# Minibinder variants against a DUF192 domain-containing protein

The target is a DUF192 domain-containing protein from Ahrensia, possibly a single domain of it.

Target sequence: MKIFISLLMFFFAAACGNAQEPMRLDVHAEKLTVYDQAEMLGQFDIEIAHTEAQRSAGLMHRVDLPESSGMLFVFDGEAQRFFWMQNTPTPLDIIYADAKGVIVHIARDTTPFSTTPIPSRAPAQYAFEIHAGFSQKLGINVGQTLKHPVIGVAQ

Starting minibinder, 69 residues: MARDIDDGLTDEEIEQLFKKLKRQDFRDEESRRDARLLMDFIEEKLIESGNYKLLSELEKFIEEFDRRQ

Here is the predicted structure of the unmutated complex.
């Protein structure tokens, strides 16, 4: 009987003493699509970070992000945003968009594990993160539009 | 990603950002613009945390930075 208590205490201690588990959110039922006017450039399965805790966790420690997947960060309004690659092993492109989902800036080919802040360079209400190189491959550029049911909704 | 840094920075992390900023060479217009955005962000965080000593240092740095234009 004492062995179960010791194993439980060891289990809690092991959890505290190791690398943090990556956050995994439900993949949303709707895909995020990128448009150049009427032309669809690509579609992505997305996880959505709505809360402060979710946005702060982001893709830290994630090594299993599928190639056609991304994370959409949703803020309560437009502001100058800063992201970094702290504890983030997967190289990413960071796509910043305004309240209407119009892309205002793209930080391409971010450096894993870097703690150099990456600005949106314009007010943004959304940040969309995908595998590095995909924004260039798909021809995703400033002025194009991110579309998803959560974009353009009052927060 | 990366994570949003608006709500997770410790005082030590803010100090490290300011140290990085002071060592950076701002030779091109883009890097100067990015530096100015970061200065505004750090200033906001220092006001929120009540770190008025470091805020004073930052304000002196901003004054020198703007003068070099």
């Amino acid at each position: 009987m004492k062995i179960f208590i010791s194993l439980l205490m060891f289990f809690f201690a092991a959890a505290c003493g190791n690398a943090q588990e990556p956050m995994r959110l439900d993949v949303h039922a709707e895909k995020l699509t990128v448009y150049d006017q009427a032309e669809m450039l690509g579609q992505f399965d997305i996880e959505i970070a709505h809360t402060e805790a979710q946005r702060s966790a982001g893709l830290m420690h994630r090594v299993d992000l599928p190639e056609s997947s991304g994370m959409l960060f949703v803020f309560d309004g437009e502001a100058q945003r800063f992201f970094w690659m702290q504890n983030t092993p997967t190289p990413l492109d960071i796509i910043y968009a305004d309240a209407k989902g119009v892309i205002v800036h793209i930080a391409r080919d971010t450096t894993p594990f870097s703690t150099t802040p990456i600005p949106s360079r314009a007010p943004a209400q959304y940040a969309f993160e995908i595998h590095a190189g995909f924004s260039q491959k798909l021809g995703i550029n400033v002025g194009q539009t991110l579309k998803h049911p959560v974009i353009g909704v009052a927060q | 990603m990366a994570r949003d840094i608006d709500d997770g920075l410790t005082d030590e992390e803010i100090e490290q950002l300011f140290k990085k900023l002071k060592r950076q060479d701002f030779r091109d217009e883009e890097s100067r613009r990015d530096a100015r955005l970061l200065m505004d962000f750090i200033e906001e965080k220092l006001i929120e945390s009540g770190n008025y000593k470091l805020l004073s240092e930052l304000e002196k740095f901003i004054e020198e930075f703007d003068r070099r234009q």

All structures and all gains or losses in binding described here come from computation, and none from measurement.

1. L17I and K20Q, made together in helix 1 of the starting binder, give a higher predicted affinity. I17 rests against the target's W84 and P117, as the leucine does. Q20 keeps the lysine's hydrogen bond to the backbone of target T115 and trades the bond to that residue's side chain for one to T116. Isoleucine may fit the two rings more closely, or a neutral amide may suit the threonines, but neither change is tested alone. Both are carried forward, and this variant becomes the running best.

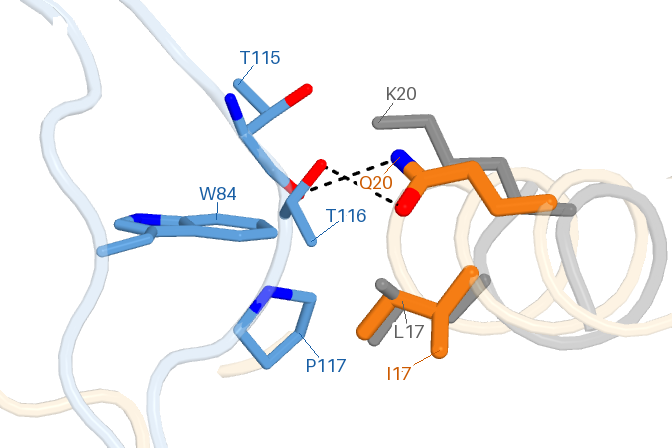
L17I and K20Q beside target W84, T115, T116 and P117, with old side chains in gray, new ones in orange and target residues in blue. The close-ups each come from a single predicted structure, whose polar contacts are dashed; the text follows the consensus of the predictions, so the two can differ.

2. L37Y, in helix 2, makes a poorer predicted binder than the running best. Leucine and tyrosine both lie against the target's Q80, so the contacts do not explain the loss. The larger ring and its hydroxyl find no new partner, and L37 stays.

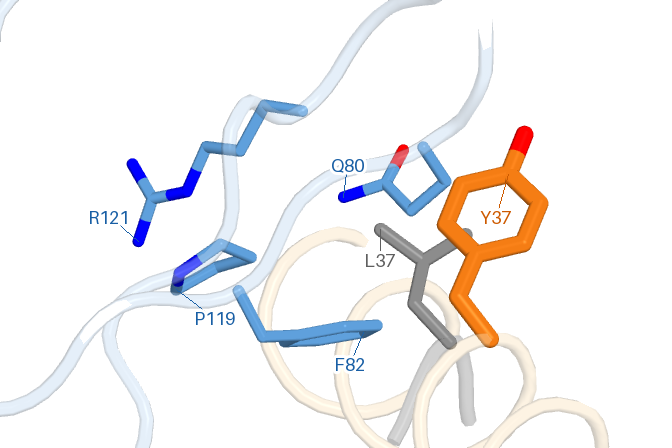
L37Y with target Q80, F82, P119 and R121.

3. With L38P, also in helix 2, predicted affinity is much lower. Proline still meets the leucine's partners, target F82 and P117, but contacts shift elsewhere. The binder's M1, Q16 and Q24 pick up target S56, T115 and T116 respectively, while its R3 leaves target M60 and its D4 loses both packing and a backbone hydrogen bond with target R55. Proline cannot donate the backbone hydrogen bond that a helix needs, so it probably distorts helix 2 and alters how the whole binder sits. The change is dropped.

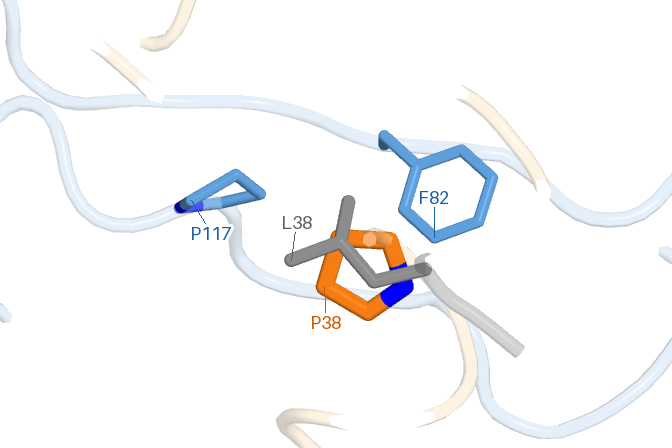
L38P with target F82 and P117.

4. L38K, at the same helical position, is expected to give a weaker binder. Lysine stays in touch with target P117 but gives up F82, and the binder's neighbouring L37 now reaches target F82 and P119. A flexible chain with a charged tip is probably a poor substitute for leucine on this nonpolar surface, even with a neighbour covering part of it. The running best keeps L38.

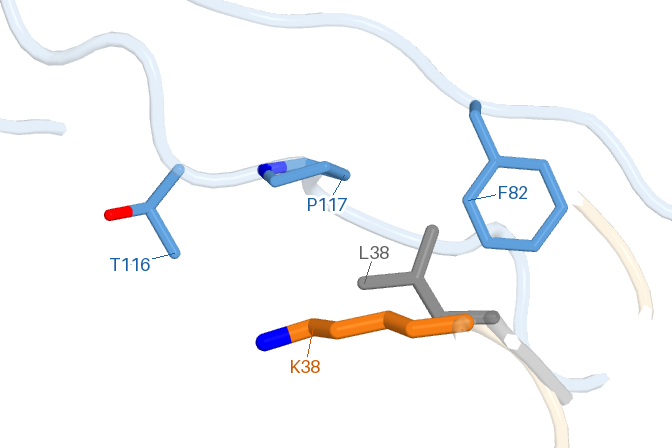
L38K next to target F82, T116 and P117.

5. R3K, in the binder's N-terminal loop, leaves predicted affinity about the same. Arginine lies along target S56, M60 and W84, forms a backbone-to-backbone hydrogen bond with W84 and also bonds to Q86. Lysine retains only the contact with S56. The contacts do not show why so large a loss costs so little, a reminder that a well-connected residue in a model need not be an essential one. R3 is retained.

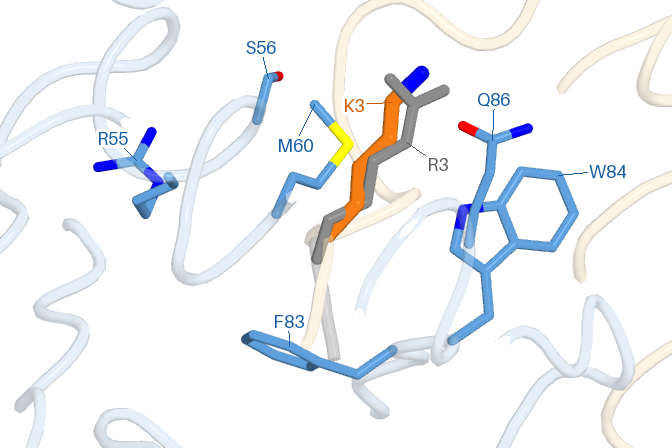
R3K among target S56, M60, W84 and Q86.

6. M1P, at the tip of that loop, yields neither a better nor a poorer predicted binder. Methionine touches target G58, L59, T88 and E129, and its backbone hydrogen-bonds to T88. Proline preserves that bond and the contacts with G58 and L59. Elsewhere, binder R3 parts from target M60, and binder E13 loses its hydrogen bond to target Q86. The methionine's extra reach appears to add little, and the running best is unchanged.

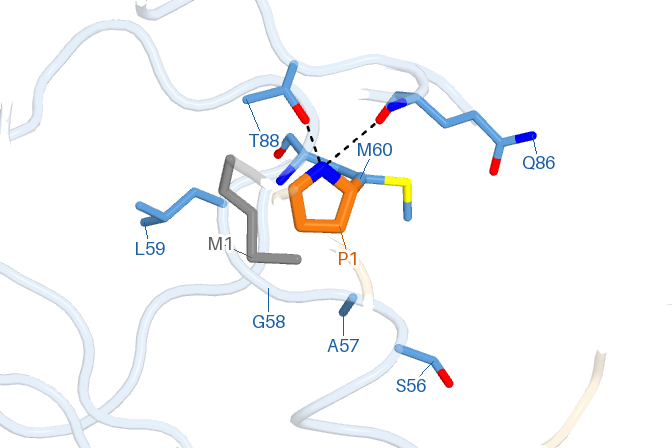
M1P near target G58, L59, M60 and T88.

7. R3H in the loop and E13D in helix 1 together have little effect on predicted affinity. Histidine keeps the arginine's packing and its backbone pairing with target W84, and it hydrogen-bonds to target W84 and the S56 backbone in place of Q86. The shorter D13 still touches W84 but no longer bonds to Q86. Binder A2 gains a backbone bond with W84 and binder I5 meets target F83, while binder D6 loses its salt bridge to target R81. These gains and losses may roughly cancel. Neither change is kept.

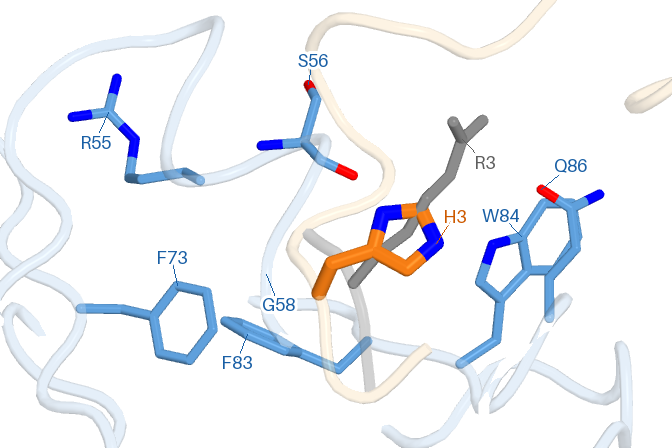
The R3H change of this variant, with target S56, F83, W84 and Q86.

8. D34L and L37F, both in helix 2, make a far poorer predicted binder. In the running best, D34 sits against target P119 and forms a salt bridge with R121, while L37 touches target Q80. The variant cannot be placed reliably on the target, so its contacts are unknown. Leucine cannot pair with an arginine's charge, and an aromatic ring at 37 is already unfavourable in variant 2, so either change could contribute. Both are discarded.

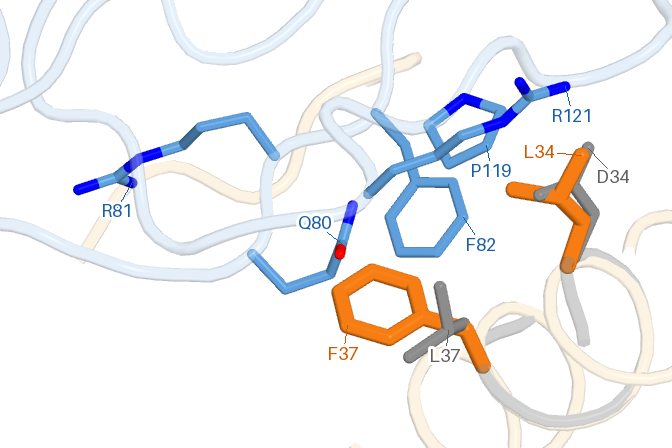
D34L and L37F, with the variant laid onto the earlier design's pose beside target Q80, F82, P119 and R121.

9. A2K, in the N-terminal loop, is expected to bind about as strongly as the running best. Alanine nestles against target F83, W84 and I94, with a hydrogen bond from its backbone to E129. Lysine lies by target S56 instead, and its backbone bonds to W84 and Q86. Binder R3 gains a backbone bond with target S56, and binder D7 a salt bridge with target R55. The hydrogen bonds from binder D4 to target R55 and from binder E13 to target Q86 disappear. The loop seems to accommodate the long side chain by finding another, comparable arrangement. A2 stays.

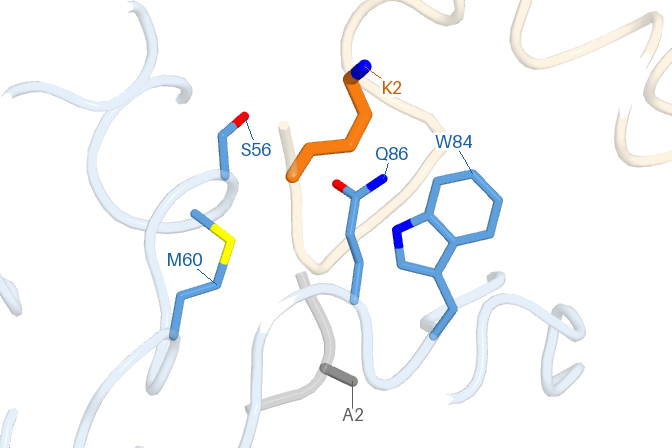
A2K, with the old binder laid onto the new pose near target S56, M60, W84 and Q86.

10. When E13A in helix 1 is combined with F41L in helix 2, predicted affinity is far lower. Beforehand, E13 leans on target W84 and hydrogen-bonds to Q86, and F41 meets target F82. Afterwards, the modelled complex is too uncertain for its contacts to be read. Shrinking both side chains may uncover both aromatic residues at once, though the loss cannot be assigned to either change. Neither is carried forward.

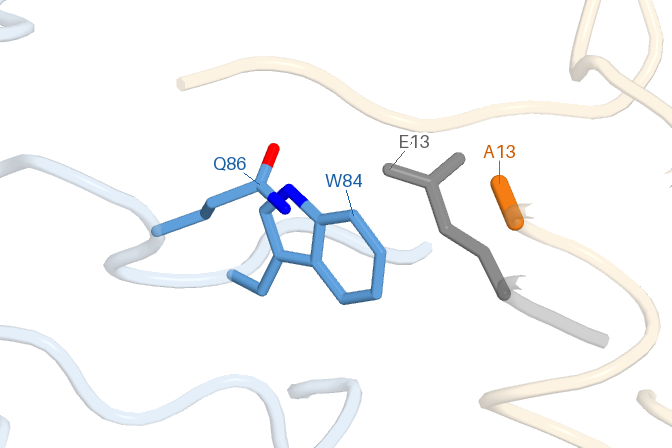
The E13A change of this variant, with target W84 and Q86.

11. A2W, back in the loop, is expected to make a much weaker binder. Like the lysine in variant 9, tryptophan leaves the alanine's site by target F83, W84 and I94 for S56, and binder D4, D7 and E13 show the same losses and gain. However, it forms none of that variant's replacement backbone bonds, and binder R3 slips off target W84 while gaining G58. A bulky, rigid ring may displace the loop without allowing the recovery that flexible lysine permits. The running best keeps A2.

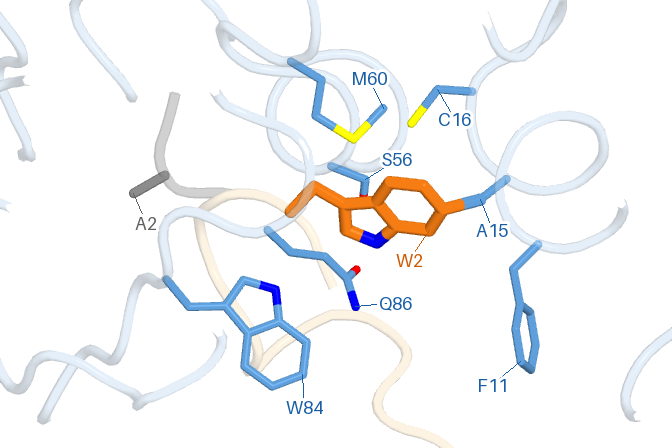
A2W, with the old binder laid onto the new pose among target residues including S56, M60, W84 and Q86.

12. E30K, in helix 2, lowers predicted affinity. Glutamate lies against target R121 and forms a salt bridge with it, whereas lysine only grazes that residue. The likely cause is the charge reversal, which turns an attraction into a repulsion. A new salt bridge between binder D7 and target R55 does not make up the difference, and E30 remains.

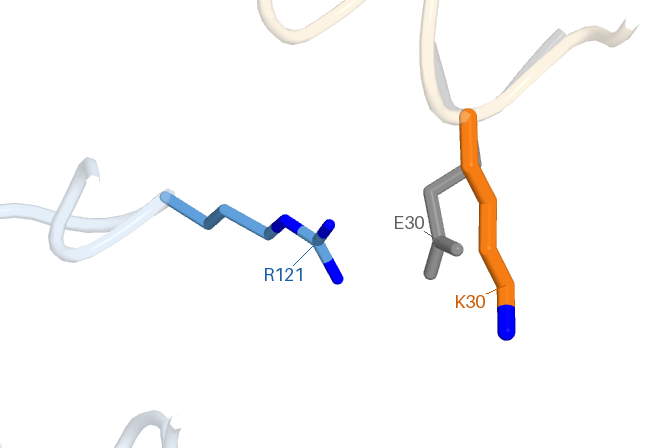
E30K beside target R121.

13. I5L, in the N-terminal loop, produces a better predicted binder. Leucine preserves the isoleucine's backbone pairing with target F82 and its contacts with F82, W84 and P117, and it also reaches F83. Moving the side chain's branch one carbon outward probably lets it fill this ring-lined site more fully. Binder D7 gains a salt bridge to target R55 and a backbone hydrogen bond to S56, while binder E13 loses its bond to target Q86. That salt bridge also appears in variants 9, 11 and 12, so it is not enough by itself to mark an improvement. I5L joins the running best.

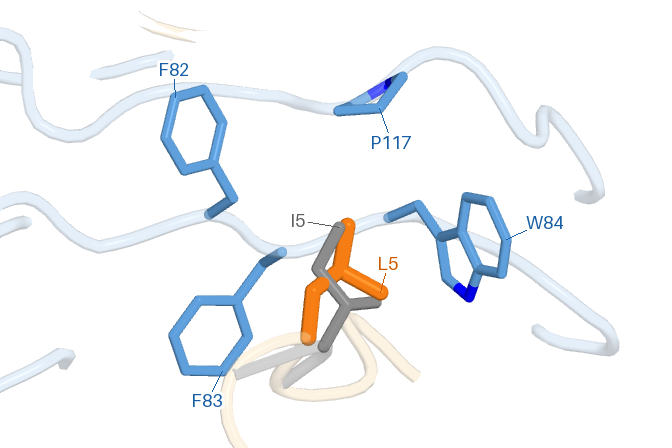
I5L among target F82, F83, W84 and P117.

14. With D4S, one position earlier in the loop, predicted affinity is higher. Both residues lie against target R55, F75 and F83, but serine restores the backbone hydrogen bond with R55, which aspartate lacks in the current running best. Binder D6 also settles against target F75 and R81, and binder D7 against target R55. A small neutral side chain may be easier to bury beside two phenylalanines than a carboxylate, letting the loop sit closer. This variant becomes the running best.

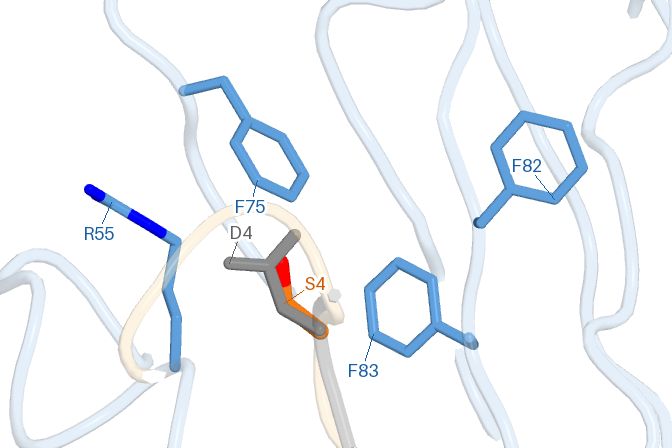
D4S with target R55, F75, F82 and F83.

15. R3H, this time alone, makes no appreciable difference to predicted affinity. As in variant 7, histidine maintains the loop's contacts with target S56, M60 and W84 and its backbone pairing with W84. Hydrogen bonds to W84 and the S56 backbone replace the one to target Q86. Together with R3K, this suggests that position 3 accepts several polar side chains and has no special need for arginine. The change is not adopted.

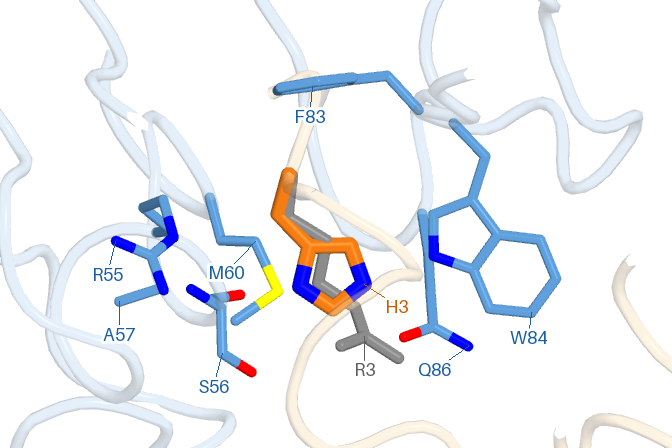
R3H near target S56, M60, W84 and Q86.

16. D6G, further along the loop, is expected to give a weaker binder. Aspartate touches target F75 and R81 and forms a salt bridge with the latter, while glycine has no consistent partner. Binder G8 gains a backbone hydrogen bond to target E52, but binder D7 no longer lies against target R55. The lost side-chain contacts probably account for the decline, and glycine's flexibility may also make the loop harder to hold in place. D6 stays.

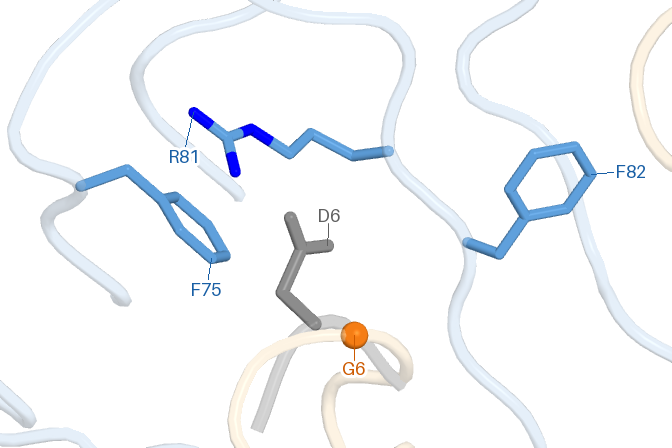
D6G beside target F75, R81 and F82.

17. L38H, in helix 2, results in a much poorer predicted binder. Histidine keeps the leucine's contacts with target F82 and P117 and adds a hydrogen bond to the P117 backbone. Binder Q20 gains a bond to target T115 and binder L37 reaches target F82 and P119, while binder D6 and D7 lose their packing against target R81 and R55 respectively. These contacts do not readily explain so large a drop. As with lysine, a polar group may be costly to bury here, and a rigid ring would have less freedom to adjust. L38 is kept.

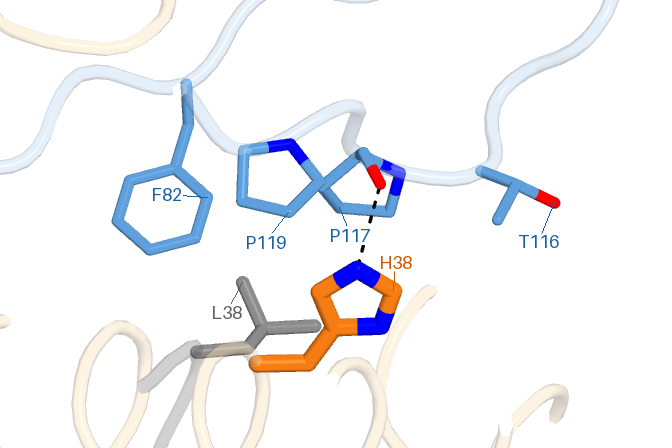
L38H with target F82, T116, P117 and P119.

18. For L5V, in the loop, predicted affinity is lower. Valine holds the backbone pairing with target F82 and still touches F82, F83 and W84, but it falls short of P117. Binder D6 also loses target F75, while binder Q20 gains a hydrogen bond to target T115. Of the three residues seen at position 5, leucine seems best able to span the site from F83 to P117, which may explain its advantage. The running best retains L5.

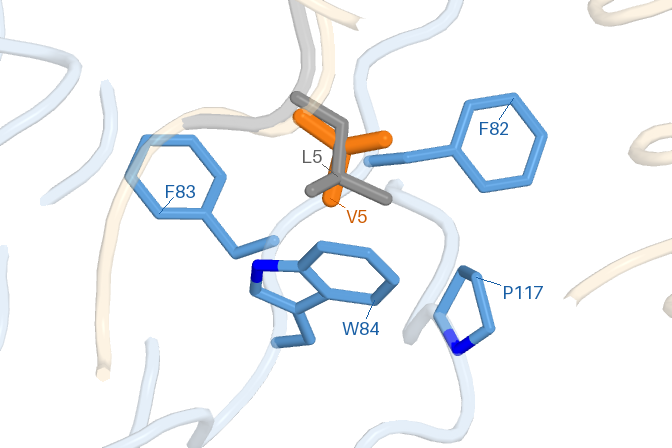
L5V among target F82, F83, W84 and P117.

19. F41D, in helix 2, is expected to make a far weaker binder. Phenylalanine rests on target F82, which aspartate hardly reaches. A new hydrogen bond from binder Q16 to target T115 and closer contact between binder D34 and target R121 do not compensate. The change probably costs both by removing aromatic packing and by placing a charge beside a nonpolar ring. It also makes F41L a plausible contributor in variant 10, without establishing that. F41 stays.

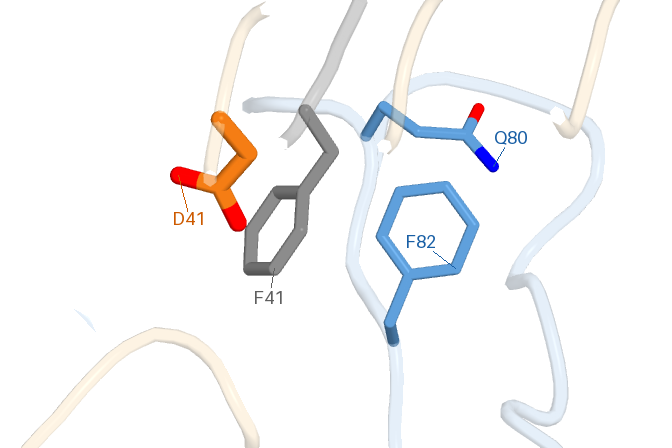
F41D next to target Q80 and F82.

The best design overall is variant 14, which carries D4S, I5L, L17I and K20Q. Its predicted affinity is far higher than that of the starting design, and its interface is modelled with confidence.

Final sequence: MARSLDDGLTDEEIEQIFKQLKRQDFRDEESRRDARLLMDFIEEKLIESGNYKLLSELEKFIEEFDRRQ

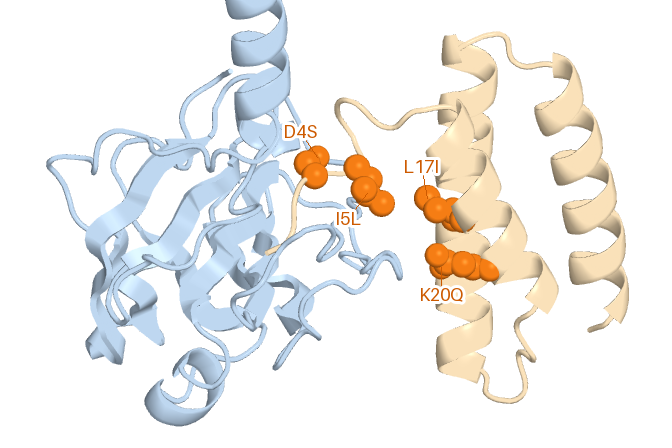
The whole final complex, with the target in pale blue, the binder in pale orange and the side chains that differ from the start as orange spheres.

The predictions favor a binder that covers the target's F82, F83, W84 and P117 with well-fitted nonpolar side chains. On the binder, this means leucine at 5 in preference to isoleucine or valine, leucine at 38 and phenylalanine at 41. L9, E13 and I17 complete the cover over target W84, although the benefit of I17 is seen only together with Q20, which bonds to the backbone of target T115.

The binder's N-terminal loop is favored when positions 3 to 5 pair their backbone with target W84, R55 and F82, with small, neutral serine preferred to aspartate at 4. Around this core, the predictions favor acidic side chains facing the target's arginines, namely D6 for target R81 and E30 for target R121. Binder D34 also pairs with R121, but is never changed alone. The first three binder positions are more forgiving, accepting proline at 1, lysine at 2, and lysine or histidine at 3 with no predicted gain.

The single changes most disfavored are proline or histidine at 38, aspartate at 41 and tryptophan at 2, and the pairs D34L with L37F and E13A with F41L also bring large predicted losses. Lysine at 30 or 38, tyrosine at 37, valine at 5 and glycine at 6 carry smaller but clear predicted costs.